Side-chain edits in a minibinder against a ComFB family protein

The target was a late competence development ComFB family protein from Alteromonadaceae, possibly a single domain of it: MGISEQIHNFNEFLVAEQLRDLRQLDELNDEQKLDLYCIVLNRLPARYVRHDVDALSSLSDEQRQHLQENIAIEINDALDFLLQDRRKETRDS

The starting design was a 66-residue minibinder: SDEYFEALLVYYELRALMYSPKENYRIAIELIDKYIEELEKEGTPEALELVRKYKKIKKKYEEKLN

Predicted structure:
Amino acid sequence: MGISEQIHNFNEFLVAEQLRDLRQLDELNDEQKLDLYCIVLNRLPARYVRHDVDALSSLSDEQRQHLQENIAIEINDALDFLLQDRRKETRDS
Amino acid sequence: SDEYFEALLVYYELRALMYSPKENYRIAIELIDKYIEELEKEGTPEALELVRKYKKIKKKYEEKLN
């Protein structure tokens, strides 16, 4: 088990949580999904934790809502960028 | 909850793309199996419909491992 599995960026889960609701995600191929995820994560302050409990205890409900709003903004900006470049055709591999 | 569980599936799918497909899809499949077991115990029509949905997602992940 690598060091990345012991320490992780809590933003990874928070971004994935919001992407669950994004209908356009199904329109993206795997490369575009990875690009979207990386763009959003790179625009957020890193939040490395060993345990999710530490991250939860450090945020008030208001701080969490503010973070979620910022994540939504970054997702929409990155999605607009990626969709303007036109998606590559999806193929069986 | 269903919403939290589905967020976990998106999370492991994205980790599979970013890091290691083999490990992350395997974890996602294990989570699906455990959640389906709970839904089948609940047994309501709504829960059984979710079982069908999650079995389709599981099959997609299994195909990615091959």
């Amino acid at each position: 088990m690598g060091i990345s599995e012991q320490i992780h960026n809590f933003n990874e889960f928070l971004v994935a949580e919001q992407l669950r609701d994004l209908r356009q995600l199904d329109e993206l191929n795997d490369e575009q999904k990875l690009d979207l995820y990386c763009i959003v994560l790179n625009r957020l302050p890193a939040r490395y934790v060993r345990h999710d409990v530490d991250a939860l205890s450090s945020l008030s409900d208001e701080q969490r809502q503010h973070l979620q709003e910022n994540i939504a903004i970054e997702i929409n900006d990155a999605l607009d960028f990626l969709l303007q470049d036109r998606r590559k055709e999806t193929r069986d591999s | 909850s269903d919403e939290y569980f589905e967020a976990l599936l998106v999370y492991y799918e994205l980790r599979a793309l970013m890091y290691s497909p083999k490990e992350n899809y395997r974890i996602a499949i294990e989570l699906i199996d455990k959640y389906i077991e709970e839904l089948e115990k609940e047994g309501t029509p709504e829960a059984l419909e979710l079982v069908r949905k999650y079995k389709k997602i599981k099959k997609k992940y299994e195909e990615k491992l091959n």

The site was largely helical, with target residues F13, A16, L34 and Y37 offering nonpolar surface among the charged E12, E17, R20, D30 and K33. The binder met it mainly with helix 1, joined by K64 from helix 3. All structures and outcomes here were computed, so every statement about binding is a prediction, not a measurement.

Each mutant was compared with the working design, the best found up to that point, which was initially the starting design. Edits always refer to the binder.

1. M18L, in helix 1, made the modelled interaction weaker. Methionine had lain against target L34 and Y37. The shorter, branched leucine may have fitted less readily here, but the mutant could not be placed with confidence, so its contacts were unknown.

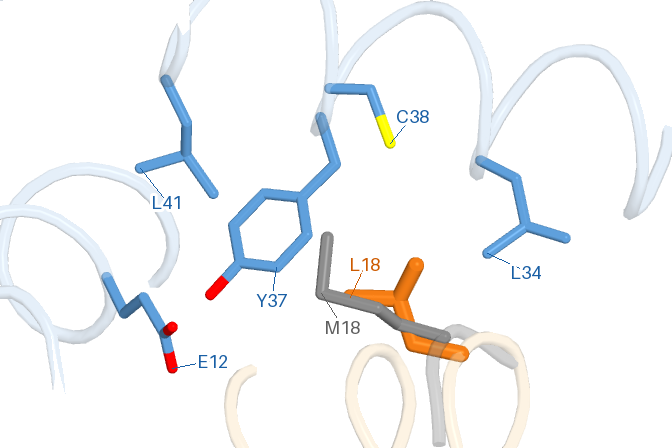
M18L beside target E12, L34, Y37, C38 and L41, with the old side chain in gray, the new one in orange and target residues in blue. Throughout, dashed lines are the polar contacts of just the one model drawn; the description keeps to bonds found in a majority of the models.

2. L8M and L17F, both in helix 1, were together predicted to destabilize the complex. Binder L8 had rested on target F13, and binder L17 on target D30 and K33. Both replacements were still nonpolar, suggesting that shape mattered, although no reliable pose emerged and neither edit could be singled out.

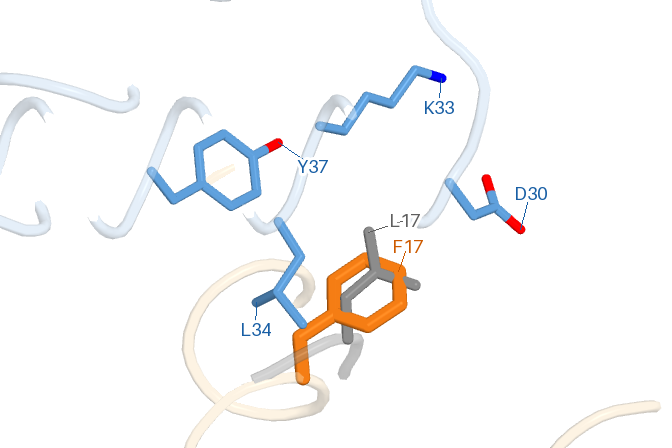
L17F with target D30, K33, L34 and Y37.

3. E3A, near the start of helix 1, left the modelled interaction essentially unchanged and was not kept. Glutamate had packed against target R20, whereas alanine hydrogen-bonded to it through the backbone. The acidic side chain therefore appeared dispensable.

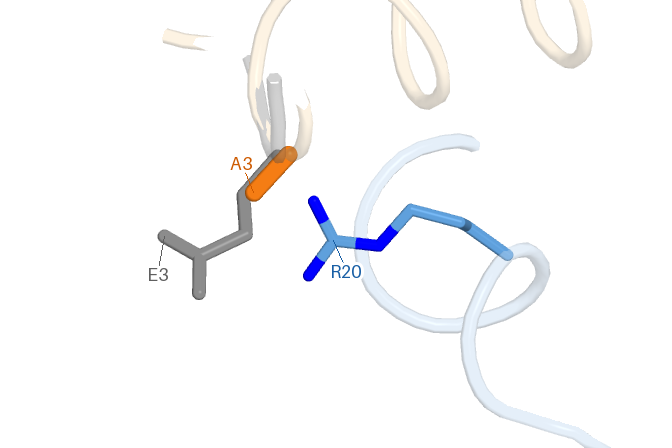
E3A with target R20.

4. E6L with A7M, in helix 1, was expected to bind about as well as the working design and was set aside. Leucine still touched target R20, and methionine still touched target F13 and E17. However, binder Y4 lost contact with target F13, and binder L14 with target A16, so any benefit of the added bulk may have been offset nearby.

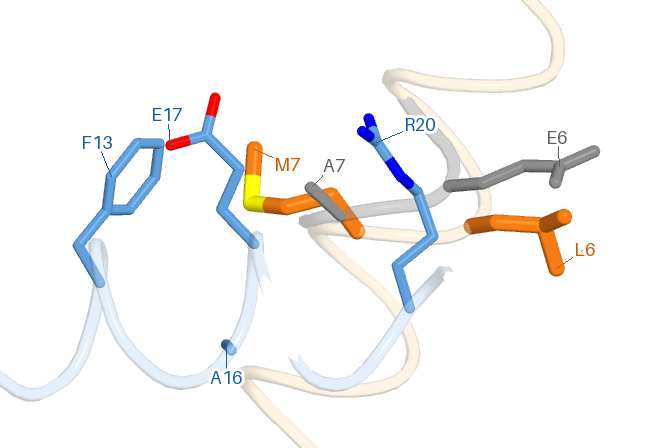
A7M and E6L with target F13, A16, E17 and R20.

5. L17K in helix 1 and K64R in helix 3 gave a weaker predicted binder. The leucine had packed on target D30 and K33, and binder K64 had formed a salt bridge with D30. Arginine preserved that positive charge, while lysine at 17 introduced one near target K33. Repulsion was plausible, but the pose was uncertain and the edits were not separated.

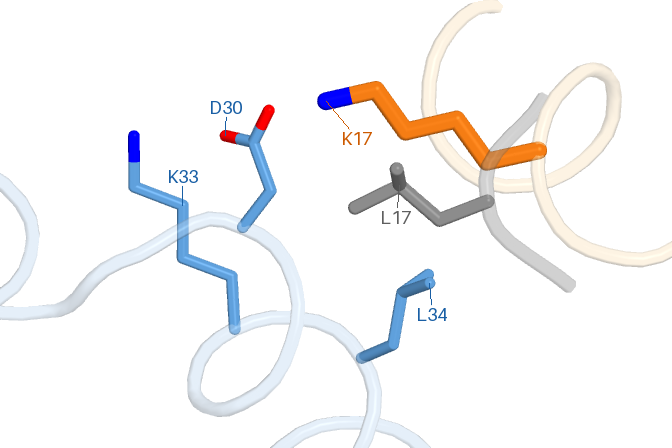
L17K with target D30, K33 and L34.

6. With Y11W and L17H, both in helix 1, the modelled interaction weakened. Binder Y11 had spanned target E12, F13 and A16, where tryptophan would need more room, and histidine put a polar ring where leucine had met target D30 and K33. Either could have contributed, and the model gave no dependable arrangement to distinguish them.

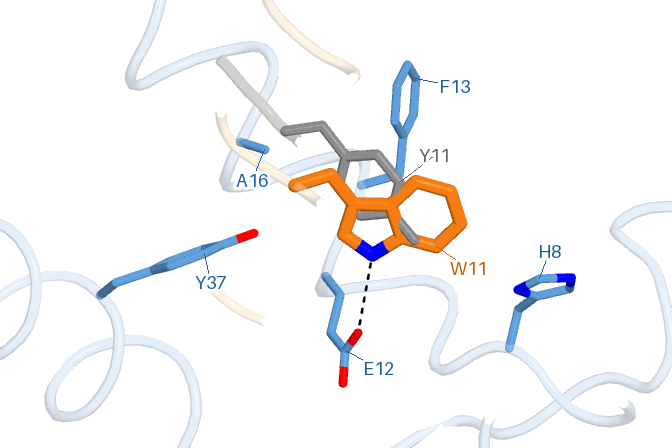
Y11W with target H8, E12, F13, A16 and Y37.

7. L14S, midway along helix 1, was predicted to destabilize the complex. Leucine had reached both A16 and Y37 of the target. The mutant's placement was uncertain, but a small, polar serine would probably leave this nonpolar surface poorly covered.

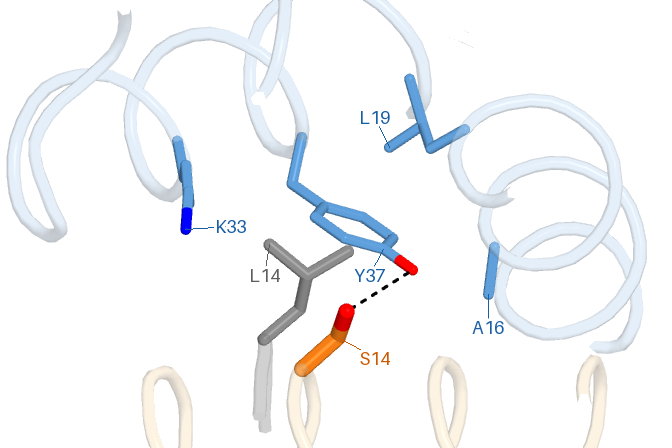
L14S with target A16, L19, K33 and Y37.

8. Y19R in helix 1 and K64Y in helix 3 produced a mutant expected to bind more weakly. The edits replaced a hydrogen-bond partner of target E12 and removed the salt bridge to target D30. Arginine could in principle pair with E12, but without a trustworthy pose neither edit could be assessed alone.

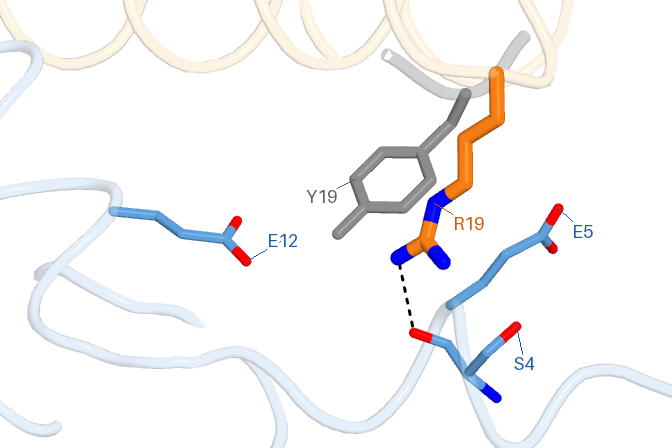
Y19R with target S4, E5 and E12.

9. M18K made the modelled interaction stronger, and this mutant became the working design. Lysine retained methionine's packing on target L34 and Y37, added C38 and formed a salt bridge with target E12. Its long hydrocarbon stem and charged tip apparently suited a nonpolar patch bordered by an acid. Elsewhere, binder L8 gained contact with target I7, binder R15 with target H8, and binder Y11 hydrogen-bonded to the H8 backbone.

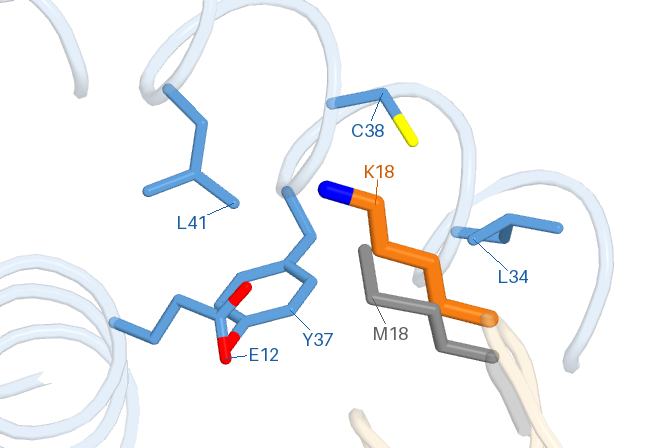
M18K with target E12, L34, Y37, C38 and L41.

10. K18Y was predicted to destabilize the complex greatly. Tyrosine could not reproduce the salt bridge to target E12, and its rigid ring may have been too bulky beside target L34, Y37 and C38. No credible pose was available to confirm this.

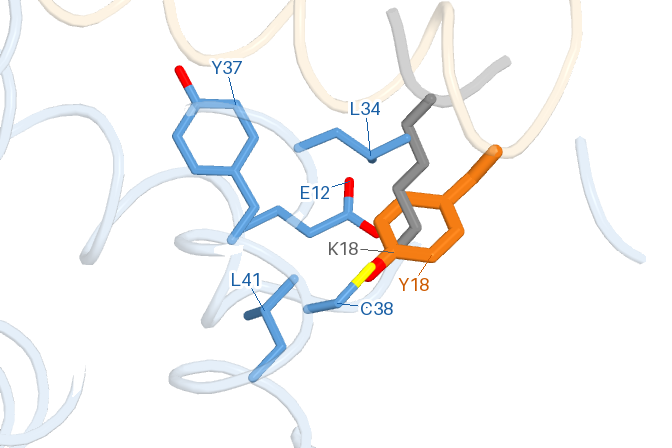
K18Y with target E12, L34, Y37, C38 and L41.

11. E3A, now paired with Y35E in helix 2, gave a stronger predicted binder, and both edits were carried forward. Binder E3 had only grazed target R20, and alanine again made a backbone hydrogen bond to it. Position 35 had no persistent target contact before or after. Since E3A alone had been neutral in an earlier background, the contacts did not establish the source of the gain.

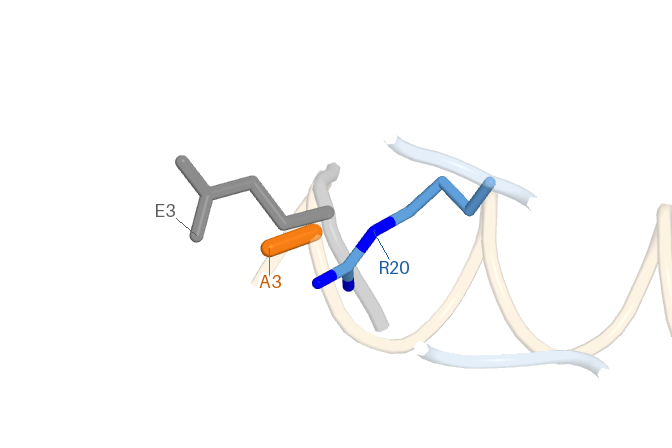
E3A with target R20.

12. E6D in helix 1 and P21N in the following loop were predicted to stabilize the complex, and both entered the working design. Aspartate packed on target R20 as glutamate had, keeping an acid near the arginine, while neither residue at 21 engaged the target steadily. Binder K18 exchanged its contacts with target L34 and C38 for L41. These shifts offered no clear explanation.

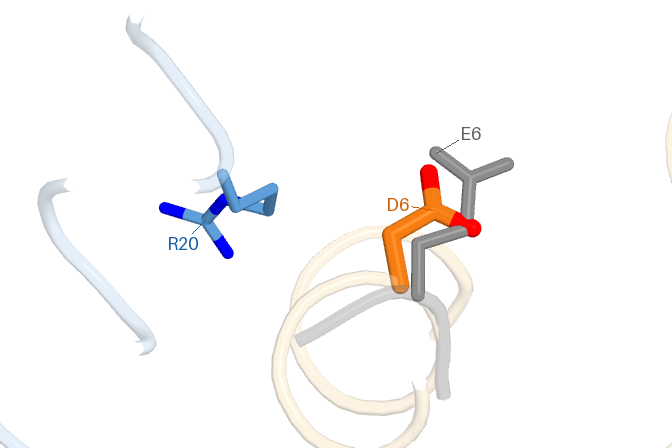
E6D with target R20.

13. D2N and K18L, both in helix 1, strengthened the modelled interaction and were retained. Position 2 made no lasting target contact in either form. Lysine had been lying against target Y37 and L41, whereas leucine settled on L34 and Y37, a chemically suitable pair. Binder Y11 lost its packing on target I7 and its hydrogen bond to the H8 backbone. Leucine at 18 had been unfavorable in mutant 1, so its value may have depended on the intervening edits, or D2N may have supplied the gain.

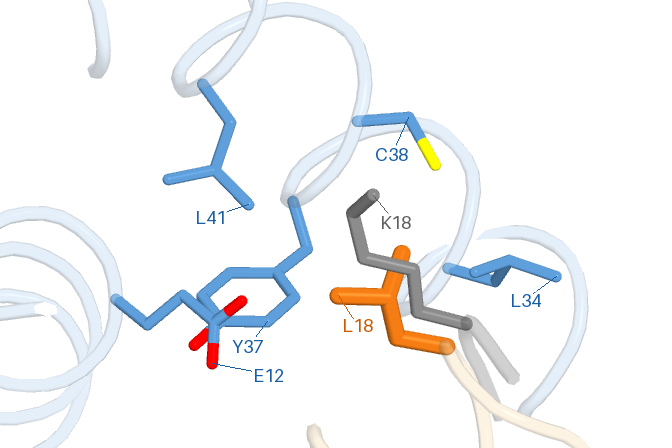
K18L with target E12, L34, Y37, C38 and L41.

14. Y12M in helix 1 with K64Q in helix 3 was expected to be a weaker binder. Binder Y12 had made no consistent target contact, and methionine only brushed target Q6. Neutral glutamine gave up the salt bridge to target D30 and scarcely reached it, a likely cost, though not one tested alone. The overall loss came despite binder Y4 gaining target I3 and binder Y11 recovering its contacts with target I7 and H8.

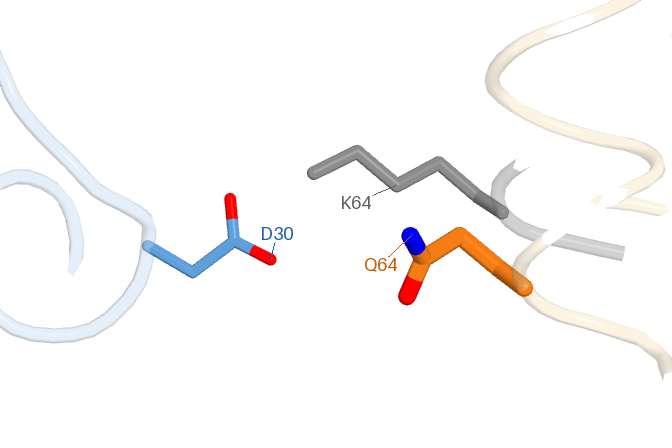
K64Q with target D30.

15. L17R made the modelled interaction much weaker. Leucine had packed against target D30, K33 and L34. Arginine kept contact with D30, hydrogen-bonded to its backbone and formed a salt bridge with target E31, but left K33 and L34. Binder E13 also lost its salt bridge to target K33. These losses apparently outweighed the new polar bonds, a contact between binder L8 and target F13, and the relief of nearby like-charge pairings.

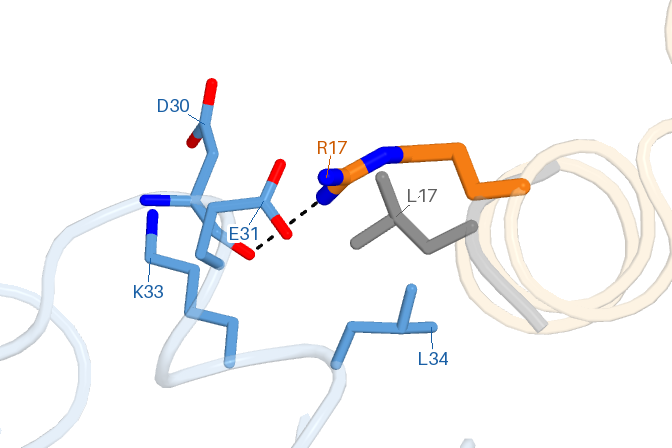
L17R with target D30, E31, K33 and L34.

16. L17S with K60E, in helices 1 and 3 respectively, was predicted to destabilize the complex severely. Binder K60 had sat near the similarly charged target K33, so glutamate might have been attractive there, but serine removed most of the side chain covering target D30, K33 and L34. Lost packing would agree with the other edits at 17, although the pose was unreliable and the two effects could not be disentangled.

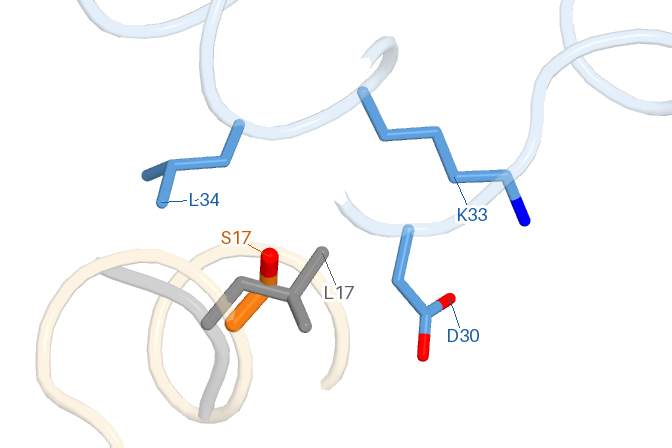
L17S, laid onto the working design's pose, with target D30, K33 and L34.

The best design overall was mutant 13, which differed from the start by D2N, E3A, E6D, M18L, P21N and Y35E. It had a confidently modelled interface and was expected to be a far stronger binder than the starting design.

Its sequence was: SNAYFDALLVYYELRALLYSNKENYRIAIELIDKEIEELEKEGTPEALELVRKYKKIKKKYEEKLN

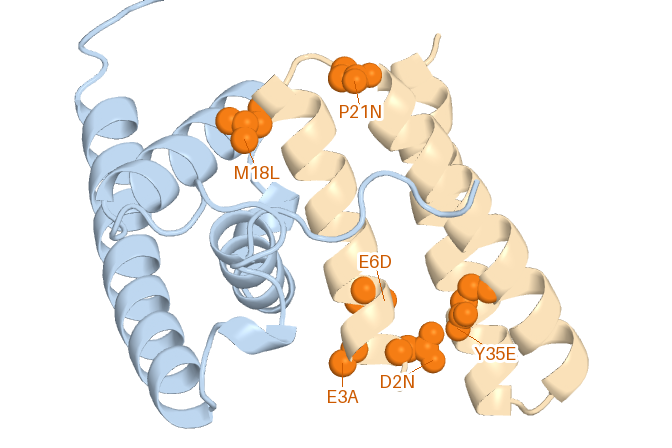
The final complex, with the target in pale blue, the binder in pale orange and side chains that differ from the start as orange spheres.

Against this target, the predictions favor a helix with a nonpolar face: binder Y4, A7 and Y11 over target F13, binder V10 and L14 around target A16, and binder L14, L17 and L18 across target K33, L34 and Y37. Leucine was preferred at 17, where every mutant carrying a replacement was predicted to be weaker, though only arginine was tested alone. Position 18 accepted an aliphatic chain, lysine or leucine depending on the background. Alanine at 3 and aspartate at 6 sufficed beside target R20.

Around this face, the predictions favor keeping complementary polar partners: binder R15 for target E5 and E12, binder Y19 for E12, binder E13 for target K33, and binder K64 for target D30, although none of these was tested in isolation. They argue against serine at 14, tyrosine at 18, and trading the packing at 17 for new polar contacts.